A tyrosine on a loop marks one end of a mostly helical site on the target, ATP synthase subunit alpha from Gammaproteobacteria. A 91-residue minibinder lays its first and fourth helices across this site. All structures and outcomes here are computed, with nothing measured in a laboratory.

Target sequence: MNWLAFSQFASDLDEATRKQLSHGQKVTELLKQKQYAPMSVAQQGLVLFAAERGYLEDVELAKIGSFEAALLAYVDRDHAPLMQEINQTGGYNDEIEGKLKGILDSFKATQSW

Starting binder: MKKRSFVEEALLKLINRMLSDVSEDNDDDDDVVEEIKELVDYIERKLEDNEDYEEVLEKLIEELERKMKRGNPKVRMFLRLVLKIIKALIN

A model of the two together, with the target as the first chain:
Amino acid sequence: MNWLAFSQFASDLDEATRKQLSHGQKVTELLKQKQYAPMSVAQQGLVLFAAERGYLEDVELAKIGSFEAALLAYVDRDHAPLMQEINQTGGYNDEIEGKLKGILDSFKATQSW
Amino acid sequence: MKKRSFVEEALLKLINRMLSDVSEDNDDDDDVVEEIKELVDYIERKLEDNEDYEEVLEKLIEELERKMKRGNPKVRMFLRLVLKIIKALIN
């Protein structure tokens, strides 16, 4: 479905369905950046976690790319040990999720995109 | 042997959230919506078991390809987006 047809289709839907389709579109946009710069395991997991936990809801579609770039720069600058740990172990558990949540909350509180 | 389970688990959690949301917001008398609920249950069980997620993702691709040809237009469009997300990450 092209963009025009999608926009016309979405205008006929209720708000909840429109939000779900918009969310999926933002996730698709988020993943386009992988094409131009390969992402590490930790980076991919972080952006997927952000999408899953609703951190993209208040990010406009046009800003998803800059949001992602700013987030990845932030974590590589300020949370390198955690990113390295995830890249080395590949583990996913409640402790790691708690740390990712803290990172995303701090990013949104302190950074621009 | 486990391979890249971090990304695959994160992806499965995202997909499961998206599928769960659409199944809860749609009418239960759509056959495709009921099948989506069954997929959500399947994913949840596999996540609890901490099994090799590559097989789960392959099954999801097959099931979503079948289901996106059926159901109402909004459900079909949504399933197409989910499938696109999965394919973007596995290749």

Where E9→A/R17→Q/K74→E/R80→K is made, predicted affinity is roughly preserved. The binder gives up its contact from position 9 to target Y92 and its salt bridge to target E52, while E74 sits near the like-charged target D14. These charged positions appear tolerant as a group, and the starting design is retained.

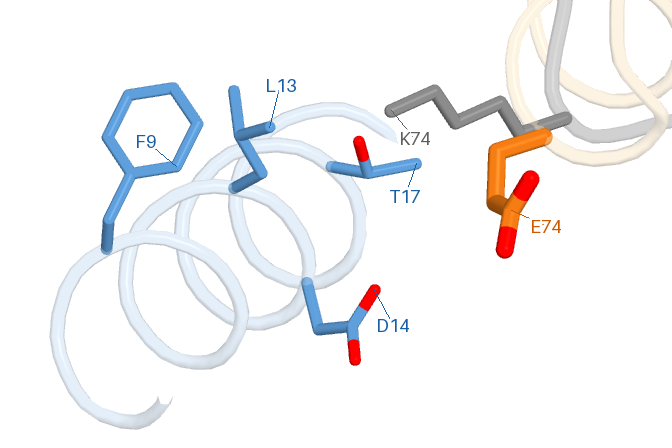
Binder K74→E near target F9, L13, D14 and T17, with the old side chain gray, the new one orange and target residues blue. Each close-up shows one of several predicted models, with close polar atoms joined by dashes; the text goes by what most predictions agree on, which may be fewer bonds.

V22→Q greatly weakens predicted binding and is dropped. Binder V22 only grazes target Q20, yet the variant cannot be placed reliably on the target. So slight a contact does not explain the loss.

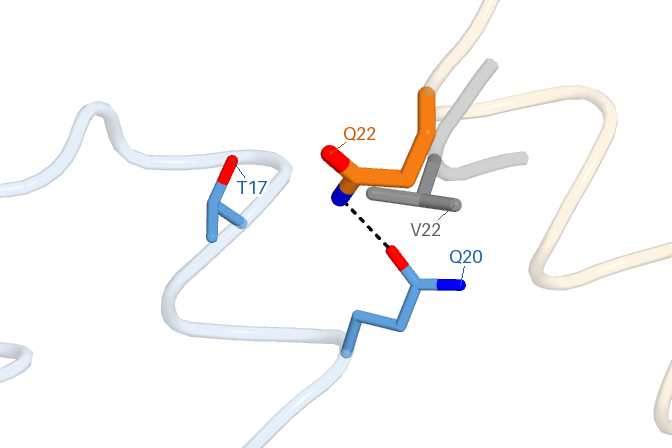
Binder V22→Q near target T17 and Q20.

According to the model, L81→E likely enhances binding greatly. The glutamate still rests against target L21, so it may offer enough carbon for packing with a tip better suited to partly polar surroundings. Elsewhere, binder L14 gains target H23 and V27, while binder R17 loses its salt bridge. This becomes the best design so far.

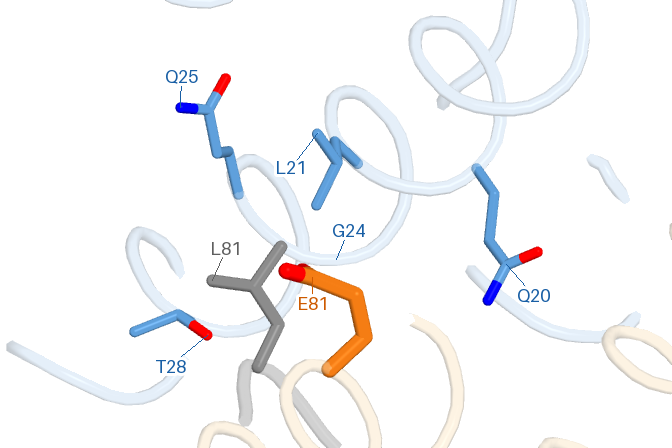
Binder L81→E among target Q20, L21, G24, Q25 and T28.

Predicted affinity for the M18→V/D25→W/K84→L variant goes down sharply. The original residues lie against target A16 and, lightly, H23 and T28. The variant has no dependable pose to reveal which change is responsible, and none is kept.

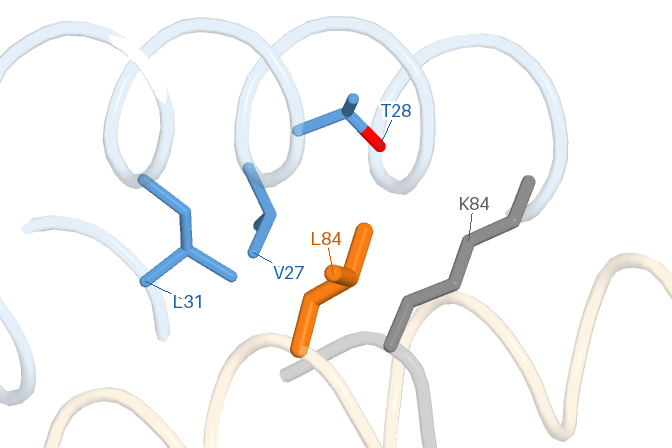
Binder K84→L near target V27, T28 and L31.

The E9→R/A10→P/M18→Q/I90→V variant is expected to be far less able to bind. Binder positions 10 and 13 lose target Y92, and K13 also loses its salt bridge to target E97. Proline lacks the amide hydrogen that a helix uses and may distort helix 1, though its effect is not isolated. The set is discarded.

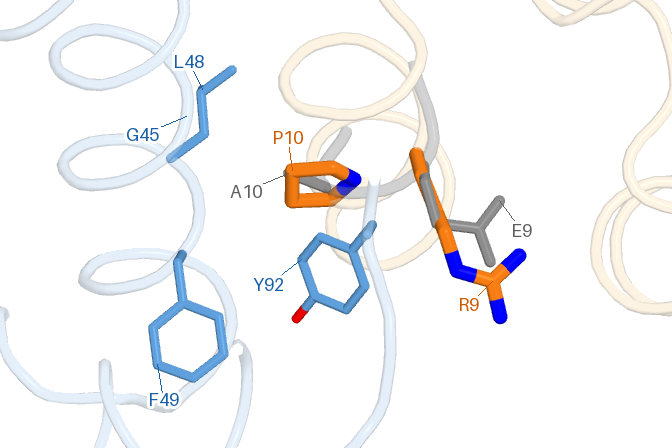
Binder A10→P/E9→R beside target G45, L48, F49 and Y92.

The binder carrying D25→A/N26→S outperforms the best design so far in predicted binding. A25 keeps the contact with target A16, S26 leaves target L13, and binder L89 moves its backbone hydrogen bond from target K34 to Q44. Alanine favors helices and may suit a nonpolar neighbor better than aspartate does, but either change could be responsible. Both carry forward.

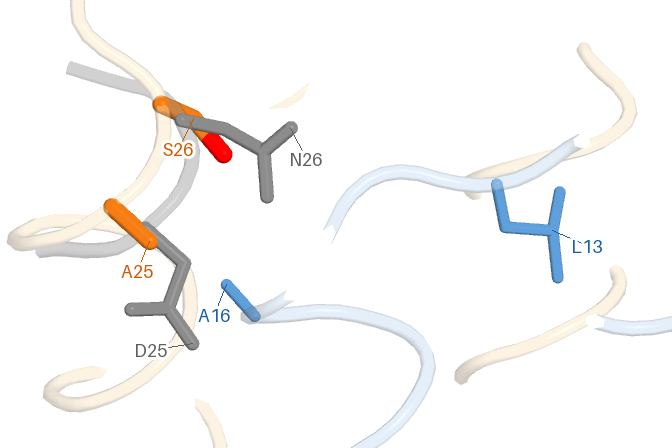
Binder D25→A/N26→S near target L13 and A16.

Where M1→N/F6→W/A10→I/D21→E is made, modelled affinity climbs. The pose shifts, and binder W6 keeps target V41, G45, I86 and Y92 while exchanging G91 and I96 for A42 and L100. Binder I10 keeps target L48 and trades Y92 for G45 and F49. Binder E21 reaches target Q20, while N1 makes no lasting contact. Larger hydrophobic side chains plausibly fill this pocket better, although the credit belongs to the set, which is kept whole.

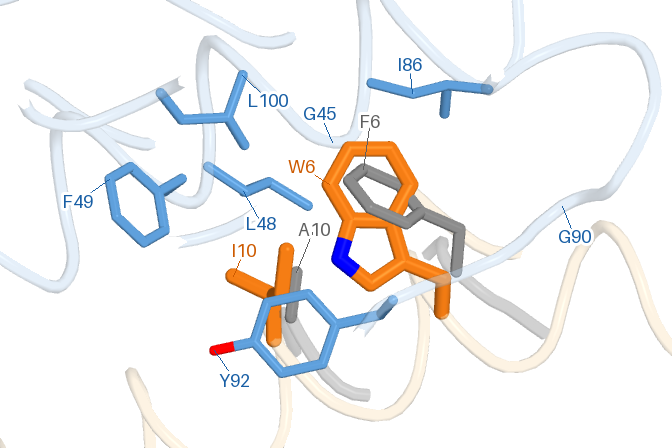
Binder F6→W/A10→I among target G45, L48, F49, I86, Y92 and L100.

V22→T/M77→H/F78→Y/I85→N severely weakens computed binding, and no reliable pose emerges. Beforehand, binder M77 covers target L21 and binder I85 covers target G24 and V27. More polar side chains probably serve this patch poorly, and the changes are dropped.

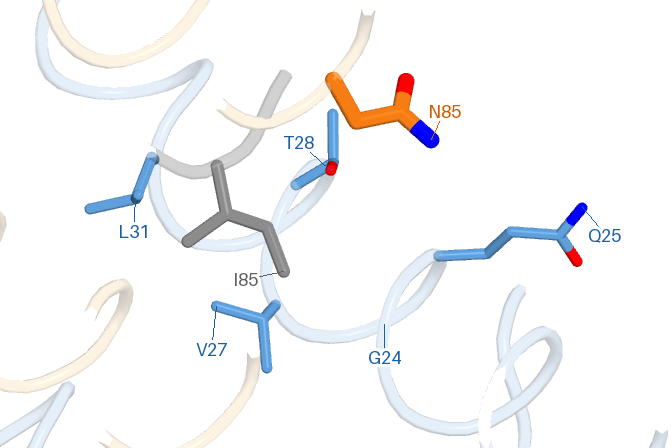
Binder I85→N, laid onto the earlier pose, near target G24, V27 and L31.

By the model's account, K13→R/D29→K/Y53→L likely diminishes binding greatly. Binder position 13 meets target E52 either way, and positions 29 and 53 have no lasting target contact. The cause may lie within the binder's own fold, but the contacts do not settle it. Nothing is kept.

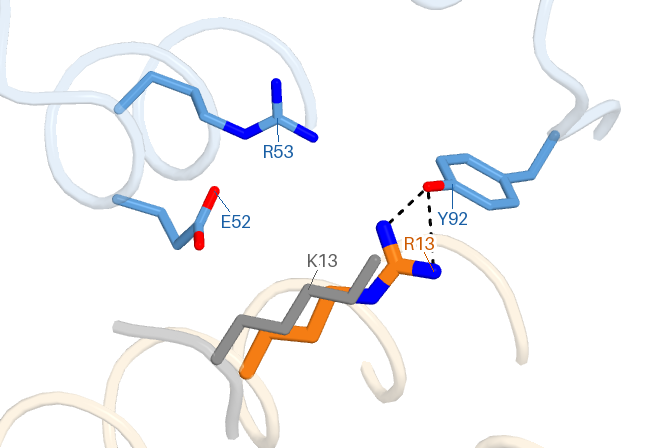
Binder K13→R near target E52, R53 and Y92.

Predicted affinity for the K84→I variant falls steeply, so lysine stays. Both side chains merely brush target T28, although distant contacts change, with binder K3 leaving target G90 and binder I10 leaving target G45. Isoleucine may unsettle the pose, or this edge position may prefer a charged side chain.

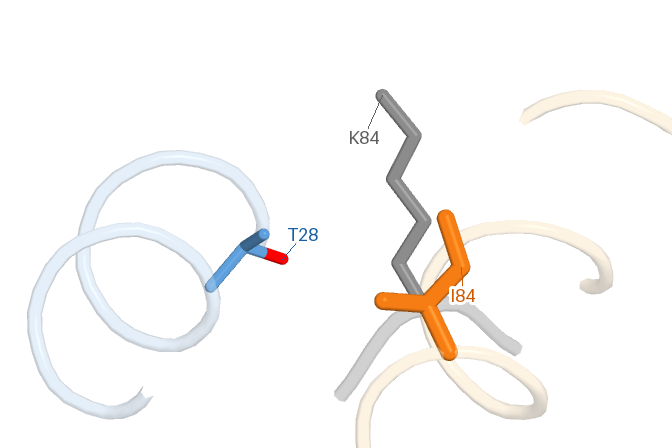
Binder K84→I beside target T28.

The K2→P/K13→R/L89→Y variant is expected to leave the binder better able to bind. Y89 retains a backbone hydrogen bond to target K34 and moves from target L31 to L48, where its ring may give useful hydrophobic cover. P2 and R13 touch the target only lightly, but binder K3 and R4 gain hydrogen bonds to the target's Q88 backbone and Q44, respectively. No single change can be credited, and all three carry forward.

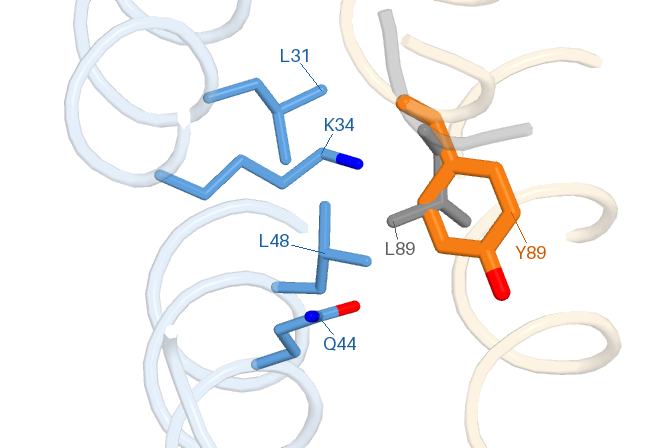
Binder L89→Y among target L31, K34, Q44 and L48.

The binder carrying R4→L/W6→H/M18→L/F78→I falls far below the best design so far in predicted binding and is set aside. No trustworthy pose is found. Leucine cannot make R4's side-chain hydrogen bonds, and histidine is smaller and more polar than the tryptophan lodged by target V41, I86 and L100, so either could contribute.

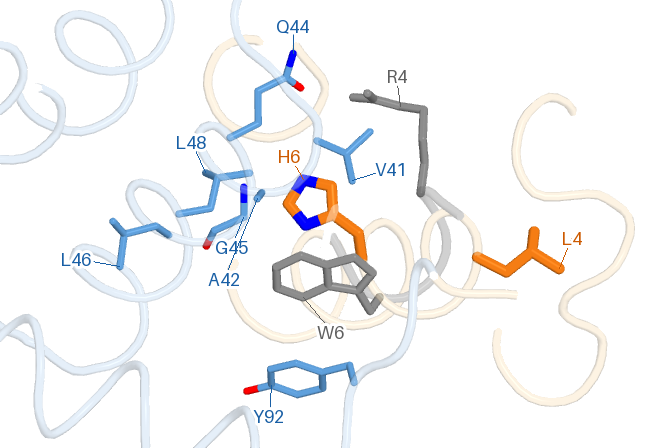
Binder W6→H/R4→L, laid onto the earlier pose, near target V41, Q44, G45 and Y92.

Where L64→I/K84→I is made, predicted affinity drops sharply. Binder I84 now sits against target T28, binder R13 gains a salt bridge to target E52, and position 64 stays off the interface. Added contacts evidently do not guarantee a better prediction. The result echoes K84→I alone, and the pair is dropped.

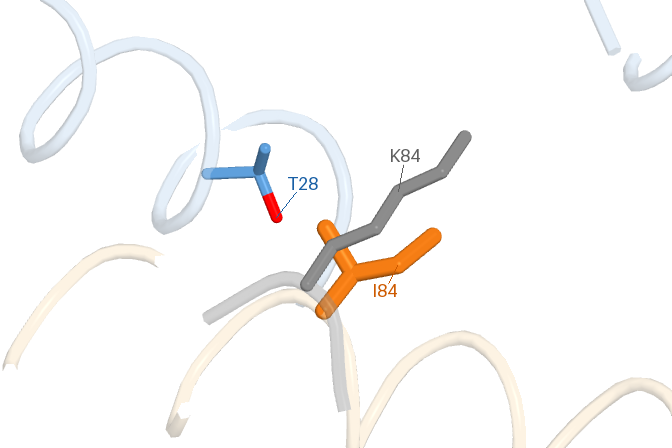
Binder K84→I next to target T28.

L14→I has little effect on predicted binding. The isoleucine keeps target E52 and exchanges target V27 and A51 for L48, apparently an even trade between similar hydrophobic side chains. Leucine stays.

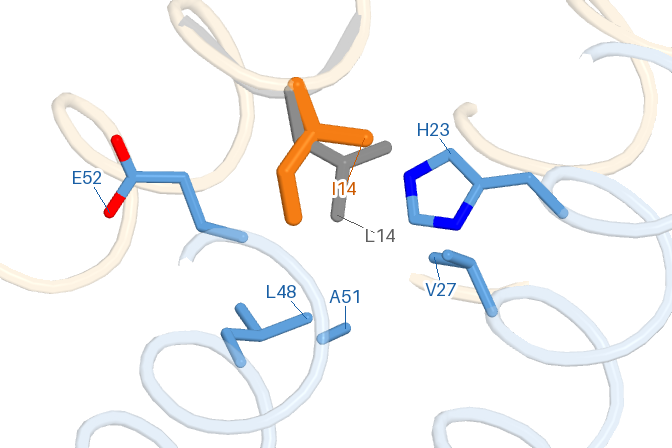
Binder L14→I among target H23, V27, L48, A51 and E52.

From what the model says, L14→I/V40→I likely leaves binding about the same. Binder I14 now lies against only target E52, and binder position 40 is away from the interface. This again suggests some latitude at position 14, and neither change is adopted.

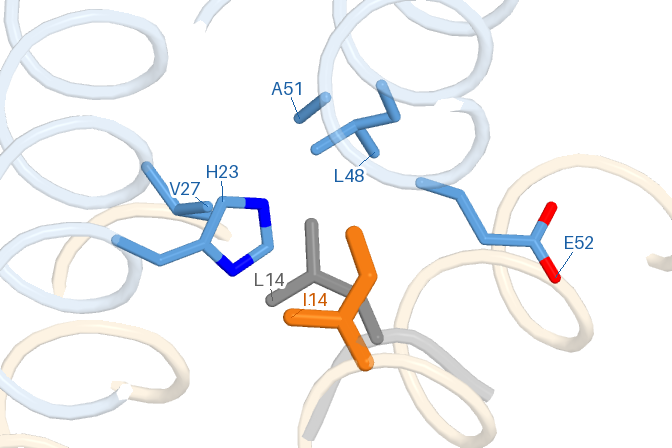
Binder L14→I near target V27, L48, A51 and E52.

Predicted affinity for the E21→N/F78→Y variant goes down. Both positions still meet target Q20, and Y78 adds target T17, but binder M18 and V22 lose their hold on Q20. Looser packing around this glutamine may explain the decline, and the pair is not kept.

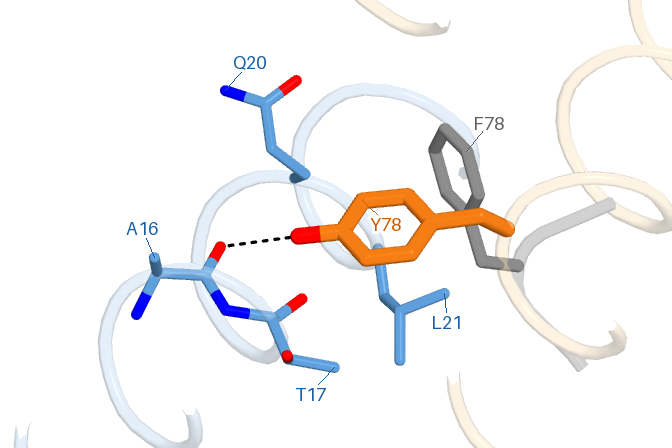
Binder F78→Y near target A16, T17, Q20 and L21.

The R13→K/F78→T variant is predicted to be much less able to bind. Binder position 13 skims target E52 as before, whereas T78 hardly reaches target Q20, and binder R4 loses its hydrogen bond to target Q44. Removing the aromatic ring seems the likelier cause, though it is not isolated. Both changes are dropped.

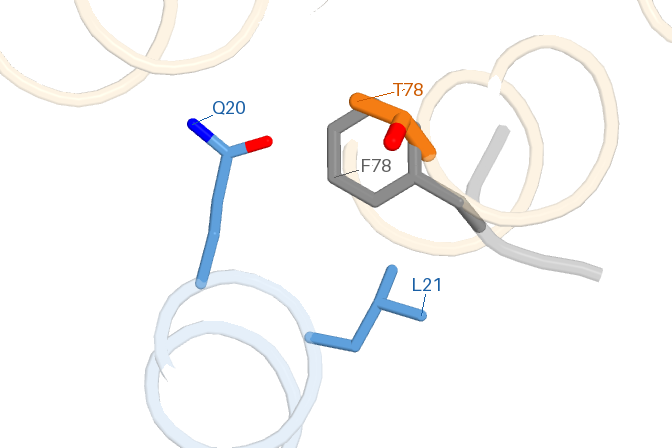
Binder F78→T beside target Q20 and L21.

The binder carrying K3→H/R4→S/A25→F/Y89→T greatly underperforms the best design so far in modelled binding and is discarded. The hydrogen bonds to target Q88 and Q44 disappear, and T89 no longer covers target L48. Binder F25 reaches target F6 and T17, apparently without making up the loss.

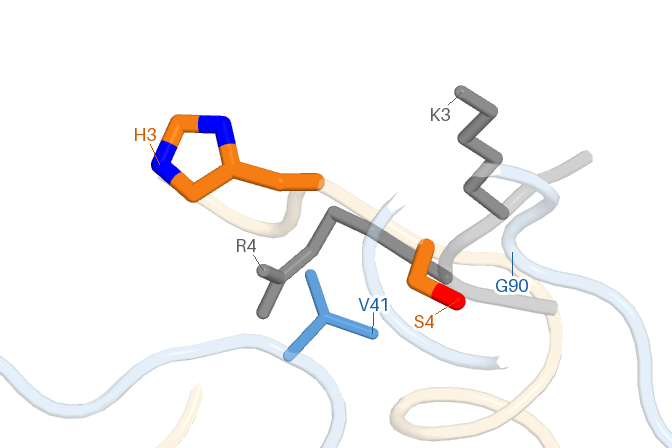
Binder K3→H/R4→S near target V41 and G90, with the old binder laid onto the new pose.

The best design overall combines L81→E, D25→A/N26→S, M1→N/F6→W/A10→I/D21→E and K2→P/K13→R/L89→Y. It is predicted to bind far better than the start, with a confidently modelled interface.

Final binder: NPKRSWVEEILLRLINRMLSEVSEASDDDDDVVEEIKELVDYIERKLEDNEDYEEVLEKLIEELERKMKRGNPKVRMFLREVLKIIKAYIN

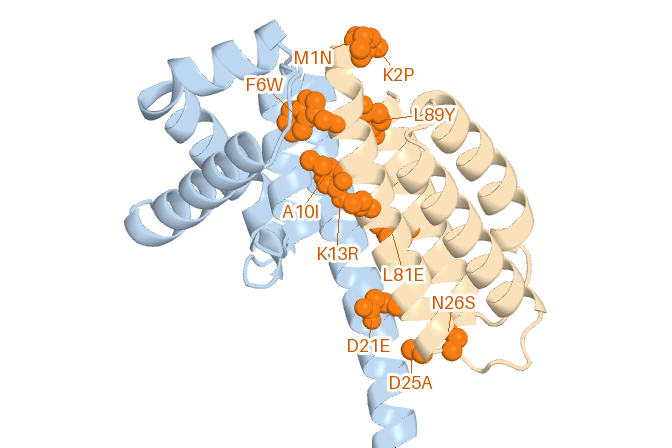
The final complex, with the target pale blue, the binder pale orange and side chains that differ from the start as orange spheres.

On binder helix 1, the predictions favor a large aromatic at position 6 for the pocket formed by target V41, G45, I86, Y92 and L100. Aliphatic side chains at 7, 10, 11 and 14 continue this face around target L48, with leucine or isoleucine serving at 14. Long hydrogen-bond donors at 3 and 4 reach target Q88 and Q44, and alanine suits binder position 25. Binder M18, E21 and V22 join F78 of helix 4 around target Q20.

On helix 4, the clearest preference is glutamate at 81, the only gain traced to a single change, which finally lies against target L21, G24 and Q25 and hydrogen-bonds to the Q25 backbone. Binder M77, I85, A88 and Y89 cover target L21, V27, L31 and L48, while binder K74 pairs with target D14, though its charge seemed dispensable in the starting design. The predictions disfavor glutamine at binder position 22 and isoleucine in place of K84, even though those positions had looked marginal. With less certainty, since the changes came in groups, they also disfavor proline at 10, replacing F78, and smaller or more polar residues at 6, 77, 85 and 89.